# Redesigning a nanobody against a BFN domain-containing protein

The target is a BFN domain-containing protein from Planctomycetota.

Target sequence: MPVKMQLTRVIISEINDQQAIYLKEVDGVRTFPILIGEFEANIINRRLLEEPPHRPLTHDLLRMVIHALGGEPLEVVVSEIKDHTYFAVLKLQQNDQLIDIDCRPSDAIALSAHYDPPLPIYVAEEVLDEVS

Starting nanobody, numbered sequentially along the chain: QVQLVESGGGLVQAGGSLRLSCAASGRTSSILEMGWFRQAPGKEREFVAAIVVQIGLAYYADSVKGRFTISRDNAKNTVYLQMNSLKPEDTAVYYCAATVGPGDSHKPEEADYWGQGTQVTVSS

The two are predicted to dock like this:
């Protein structure tokens, strides 16, 4: 059973040129970090601080294109970890069909942060067992 | 239970270097971050540096960026603070801290475990 998680923190390290997010179990104590890219980290951080950019950036554009084509995002699932790489699925609905889109967790979570409330984030139990 | 033991403090002249170590023991698999704080006499404890132990991401207070480097040896459950270009204002008791929760590691009230501290004195 996928476990509902929440984004609790974004870490940006100028010296290491590395960025990470923490996901924490909504109804539990398990927490783990995911390394992400600088661009996705900045987008996520801007949304957490409620400081959206003046013009739509990539993930806001992605949101607008999805809606323009009749899609409705439902949730994000971090589904797998292989060789230190995390895999995610964006689940959305279009014309009463459920569509699963393979993506990076960073992109899916950045997209989720563009909604109020954010799209639900889930992590597969086996991923949580491995990393926490 | 996690126990933290610092070492490596001492007296050094301005411009010099010291390397602090912090060894963790006990239930170390639950540790998310380890880091360093310092407290000068009459001052509040302030953040110095931290590292996300699982992925090696390090971050620093502005006052030490470029001079201090935090690193880890996960096989030994140990973090190090390499302090270069030391200044008299770096004089303080340095405390190792560990966080097992999702709290903000640069806030001392969010740390779950503390070491006993090690004195660093930088003379002119």
């Amino acid at each position: 059973m996928p476990v509902k998680m929440q984004l609790t923190r974004v870490i940006i390290s100028e010296i290491n040129d590395q960025q990470a997010i923490y996901l924490k179990e909504v109804d539990g104590v398990r927490t783990f970090p995911i390394l992400i890219g600088e661009f996705e980290a900045n987008i996520i951080n801007r949304r957490l601080l409620e400081e959206p950019p003046h013009r739509p950036l990539t993930h806001d554009l992605l949101r607008m294109v999805i809606h323009a084509l009749g899609g409705e995002p439902l949730e994000v699932v971090v589904s797998e970890i292989k060789d230190h790489t995390y895999f995610a699925v964006l689940k959305l609905q279009q014309n009463d069909q459920l569509i699963d889109i393979d993506c990076r967790p960073s992109d899916a979570i950045a997209l989720s942060a563009h909604y109020d409330p954010p799209l639900p984030i889930y992590v597969a139990e086996e991923v949580l067992d491995e990393v926490s | 239970q996690v126990q933290l033991v610092e070492s490596g403090g001492g007296l050094v002249q301005a411009g010099g270097s010291l390397r602090l170590s912090c060894a963790a023991s006990g239930r170390t698999s639950s540790i998310l971050e380890m880091g360093w704080f310092r407290q000068a006499p009459g001052k509040e404890r302030e953040f110095v540096a931290a590292i996300v132990v699982q992925i090696g991401l390090a971050y620093y207070a502005d006052s030490v960026k470029g001079r201090f480097t935090i690193s880890r040896d996960n096989a030994k459950n140990t973090v190090y603070l390499q302090m270069n270009s030391l200044k008299p204002e770096d004089t303080a008791v340095y405390y190792c801290a560990a966080t097992v929760g999702p709290g903000d590691s640069h806030k001392p009230e969010e740390a779950d475990y503390w070491g006993q501290g090690t004195q660093v004195t930088v003379s002119s």

All structures and effects here are computed rather than measured, and real binding may differ.

## I55V and P102D

The binder's I55, in CDR2, rests against target P33 and L35, while P102 in CDR3 only grazes target T8, R9, K24 and T31. What do a smaller hydrophobe and a new acid do?

Result: Predicted affinity rises, and this variant becomes the working design. V55 keeps both contacts, and D102 forms a salt bridge with target K24. Either replacement could be responsible.

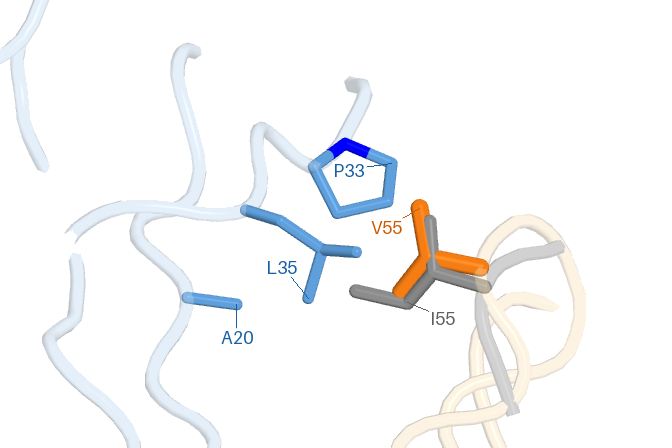
I55V beside target A20, P33 and L35, with the old side chain gray, the new one orange and target residues blue. These views use one predicted model apiece and draw its polar contacts as dashes; only those that persist from model to model count as bonds in the text.

## V55E and G103Q

Binder V55 covers target P33 and L35, and G103 in CDR3 brushes target R9. Can these positions take longer, polar side chains?

Result: Predicted affinity falls sharply, leaving no reliable binding pose. Burying a charge against hydrophobic residues is probably costly, and replacing glycine may also restrict the loop.

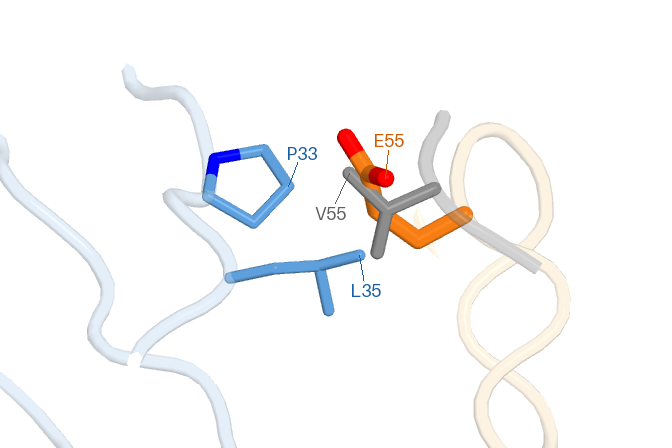
V55E with target P33 and L35.

## L32V and D102R

In CDR1, L32 lies against target Y22 and T31, while binder D102 pairs with target K24. What follows from shortening one and reversing the other's charge?

Result: A steep fall in predicted affinity, with no dependable pose. Arginine could repel K24, and valine may be too short to replace leucine's packing.

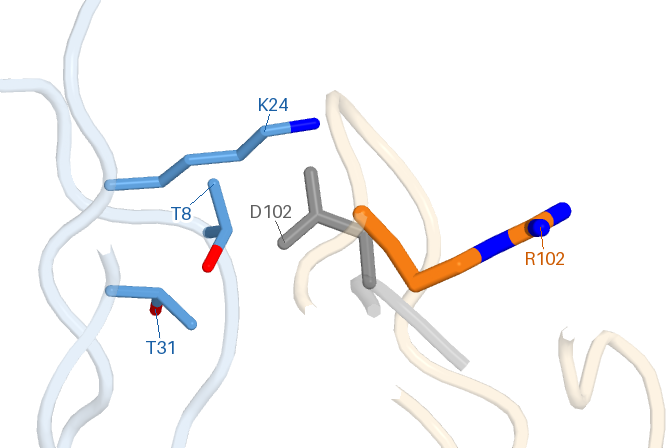
D102R with target T8, K24 and T31.

## G56K and D102Q

G56 in CDR2 skims target Q18, and binder D102 still bridges to target K24. How does the design take an added lysine and the loss of that acid?

Result: Predicted affinity holds about level, and the working design stays. K56 only skims Q18, and Q102 grazes target K24 and V29. The salt bridge seems dispensable, unless the lysine offsets its loss.

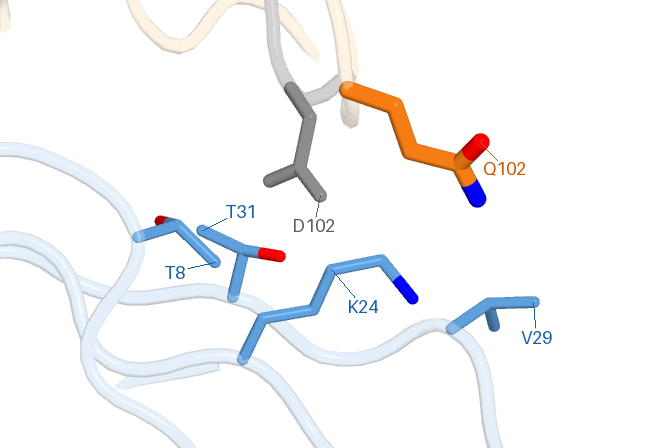
D102Q with target T8, K24, V29 and T31.

## H106E and K107E

Neither H106 nor K107, both in CDR3, has a lasting contact with the target. Does making both acidic matter?

Result: Predicted affinity rises, so both replacements join the working design. E106 brushes target R9, E107 has no steady partner, and binder D102 now lies against target V29. Contacts explain little here, though a more negative loop may suit the nearby basic target residues R9 and K24.

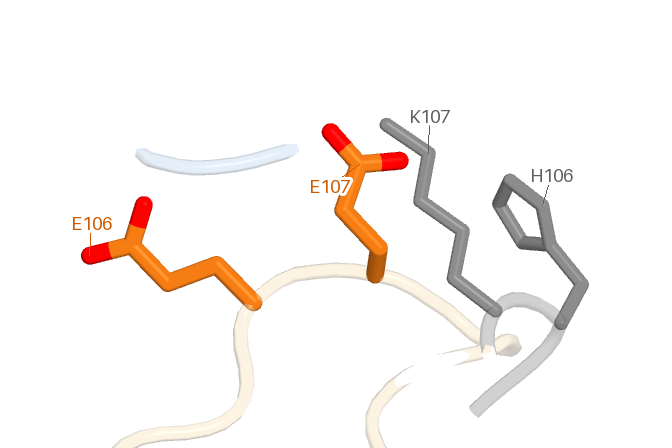
H106E and K107E, with the old binder laid onto the new pose and no target residue close enough to draw.

## L57I and D102E

L57 in CDR2 nestles against target S13, Q18, Q19 and A20, and binder D102 touches target V29. What happens with two chemically conservative replacements?

Result: Predicted affinity falls a long way. I57 loses S13 and gains target L35, while E102 still touches V29. Isoleucine branches closer to the backbone and may fit this surface poorly, though the longer acid could contribute.

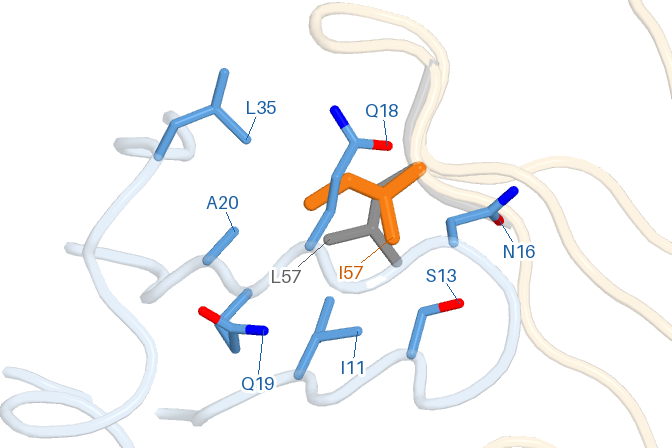
L57I with target I11, S13, N16, Q18, Q19, A20 and L35.

## L32H and L57R

Binder L32 meets target Y22 and T31, and L57 meets target S13 and Q18 through A20. Can polar side chains stand in for these leucines?

Result: The model cannot place this variant with confidence, and predicted affinity falls heavily. Histidine and arginine differ from leucine in both shape and polarity, which probably disrupts packing at one or both sites.

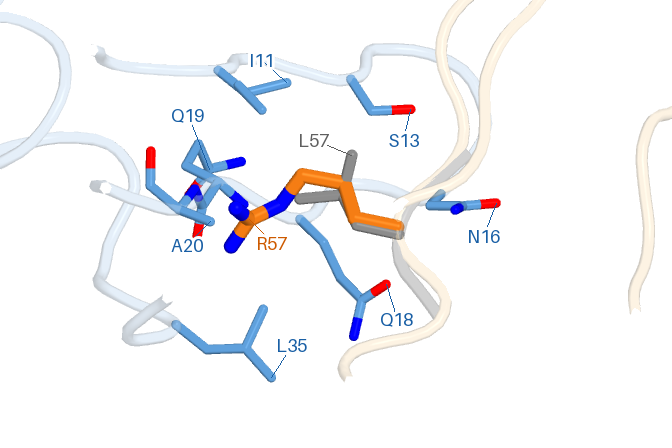
L57R, laid onto the earlier design's pose, with target I11, S13, N16, Q18, Q19, A20 and L35.

## L57K and Y59K

Near L57 and its patch around target A20, binder Y59 hydrogen-bonds to target R9 and leans on I11. How do two lysines fare?

Result: Predicted affinity falls steeply, and no convincing pose emerges. The lysines likely bring charge into a closely packed area, and K59 may also repel R9.

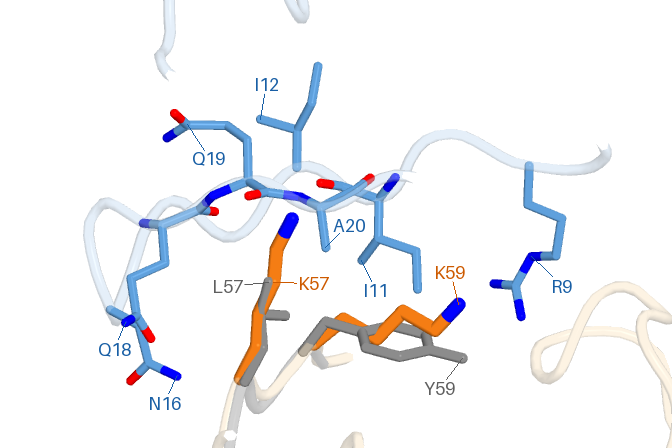
L57K and Y59K, laid onto the earlier design's pose, with target R9, I11, I12, N16, Q18, Q19 and A20.

## V55P and L57F

Binder V55 touches target P33 and L35, and L57 sits against target S13 and Q18 through A20. What if both stay nonpolar but become rings?

Result: There is a large fall in predicted affinity, and the pose is uncertain. Proline may distort CDR2, and phenylalanine may be too bulky. Hydrophobicity alone appears insufficient.

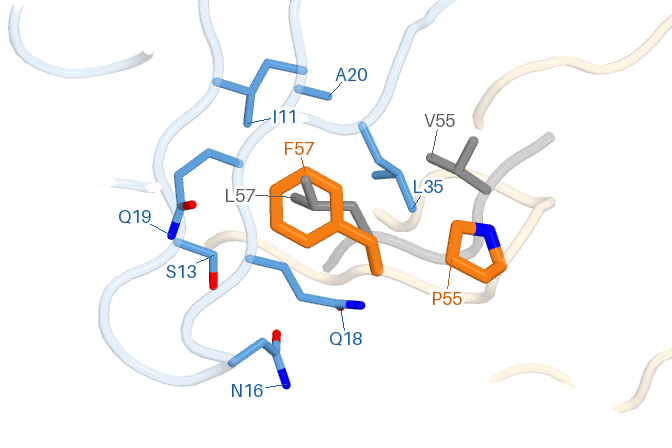
L57F and V55P with target I11, S13, N16, Q18, Q19, A20 and L35.

## V55I and A111Y

V55 returns to isoleucine at the spot facing target P33 and L35, while A111 in CDR3, which has no steady target partner, becomes tyrosine. What does the added bulk do?

Result: Predicted affinity falls. I55 keeps the same partners, and Y111 finds none. Binder D102 leaves target V29, hydrogen-bonds to T8 and touches Y22, while the G103 backbone bonds to target R9. These gains do not explain a fall, but together with the first variant, the outcome hints that valine fits position 55 better.

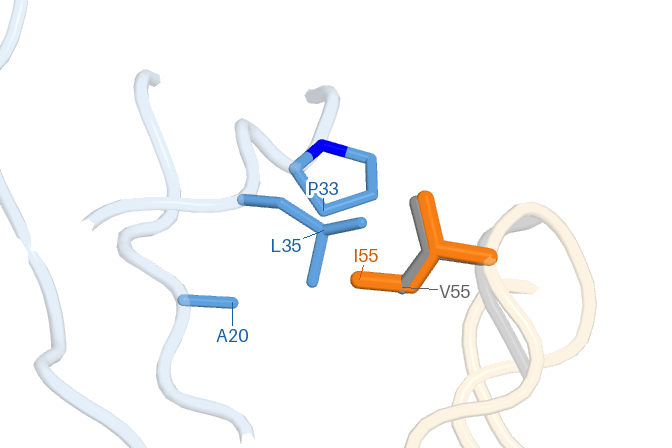
V55I with target A20, P33 and L35.

## A58H and G101F

A58 in CDR2 hydrogen-bonds through its backbone to target S13 and N16, and G101 in CDR3 grazes target K24, V29 and T31. Is there room for rings?

Result: Predicted affinity falls. H58 keeps the S13 bond and both touches and hydrogen-bonds to N16, while F101 merely brushes target V29, R30 and T31. The contacts show no clear cause, though losing glycine might strain CDR3.

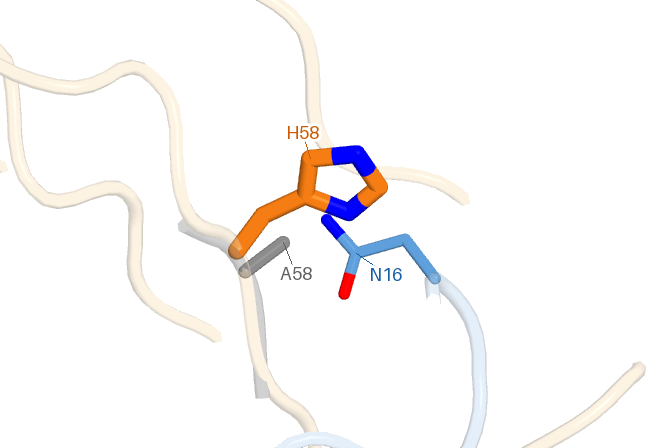
A58H with target N16.

## L32V and E106Q

Binder L32 spans target Y22 and T31, and E106 lightly touches target R9. What comes of trimming the leucine and neutralizing the acid?

Result: Predicted affinity falls markedly. V32 keeps Y22 but loses T31, and Q106 has no steady contact. Both variants containing L32V fare poorly, suggesting that leucine's reach matters, although neither isolates it.

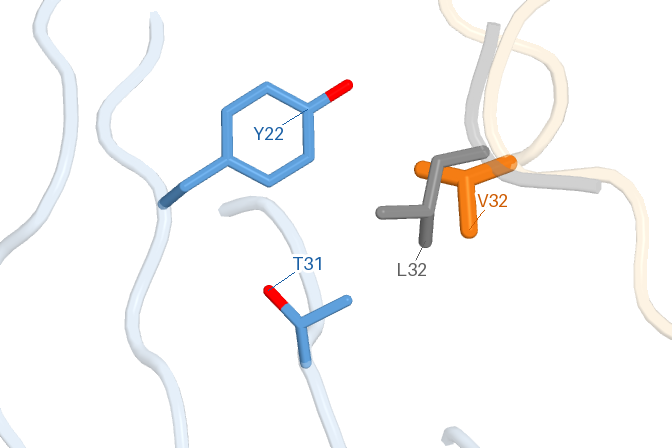
L32V with target Y22 and T31.

## Q54Y and L57H

Q54 in CDR2 rests on target P33 and hydrogen-bonds to the backbone of target V131, while L57 occupies the patch around target A20. Do aromatic side chains suit these sites?

Result: Predicted affinity falls far, without a trustworthy pose. Tyrosine probably cannot reproduce glutamine's hydrogen bond, and histidine may fit poorly where leucine sits.

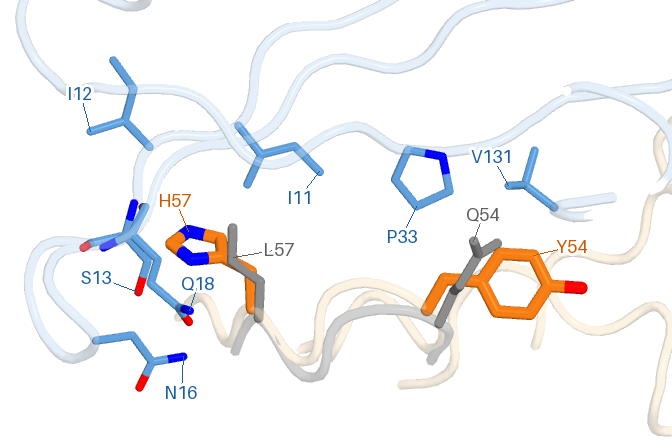
L57H and Q54Y, laid onto the earlier design's pose, with target I11, I12, S13, N16, Q18, P33 and V131.

## Y59L and A111Y

Binder Y59 hydrogen-bonds to target R9 and touches I11, whereas A111 has no lasting target contact. What happens when one position loses a tyrosine and the other gains one?

Result: Predicted affinity rises, making this the working design. L59 gives up the R9 bond but touches both I11 and target S13. Y111 again has no partner, yet binder D102 again trades target V29 for T8 and Y22, and the G103 backbone bonds to R9. That shift accompanies A111Y both times, so the tyrosine may reshape CDR3. The differing outcomes suggest that L59 helps, I55 hurts, or both.

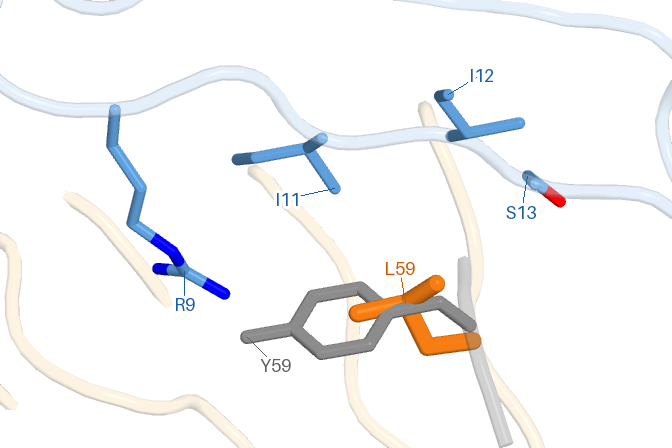
Y59L with target R9, I11, I12 and S13.

## L59I and D102N

Binder L59 touches target I11 and S13, while D102 hydrogen-bonds to target T8 and rests against Y22. How do an isomer and a neutral amide compare?

Result: Predicted affinity falls sharply, so the working design stands. I59 keeps I11 but loses S13, while N102 retains both partners. The altered branching is a plausible cause, though the lost charge may also matter.

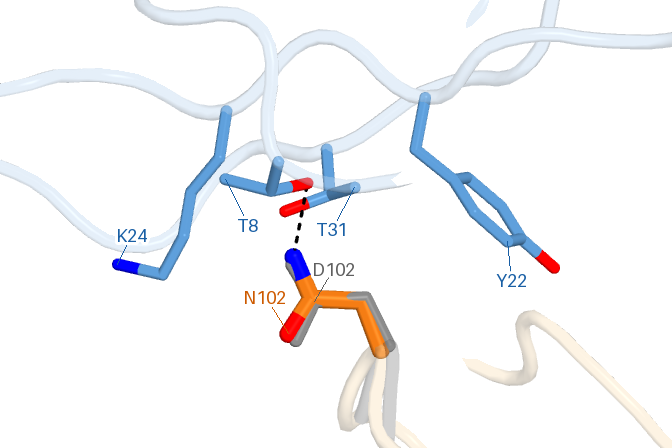
D102N with target T8, Y22, K24 and T31.

## What the predictions favor

The best design carries I55V, Y59L, P102D, H106E, K107E and A111Y. Its predicted affinity is far above the start's, and its interface is modelled with confidence.

Final sequence: QVQLVESGGGLVQAGGSLRLSCAASGRTSSILEMGWFRQAPGKEREFVAAIVVQVGLALYADSVKGRFTISRDNAKNTVYLQMNSLKPEDTAVYYCAATVGDGDSEEPEEYDYWGQGTQVTVSS

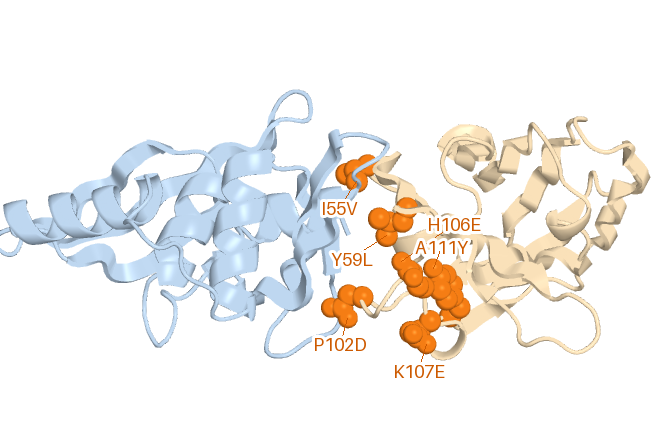
The final complex, with the target pale blue, the binder pale orange and side chains that differ from the start as orange spheres.

The predictions favor precisely shaped aliphatic side chains against the target's strands: leucine at binder position 32 for Y22 and T31, valine at 55 for P33 and L35, and leucines at 57 and 59 for the surface spanning I11, S13 and Q18 through A20. Binder V52, Y60 and K65, never varied, add packing against target Y22, P33 and I15.

Polar contacts surround this core. Binder E33 forms a salt bridge with target R9, which also bonds to binder S105 and the G103 backbone. Binder Q54 bonds to the backbone of target V131, the A58 backbone to target S13, and D102 to target T8. An acidic CDR3 appears helpful, although glutamine at 102 is tolerated in one pairing.

The predictions argue against charges or rings at 55 and 57, shortening L32, swapping either CDR2 leucine for isoleucine, and lysine or arginine near the target's basic residues at binder positions 59 and 102. Because every variant combines two replacements, these individual preferences remain inferences.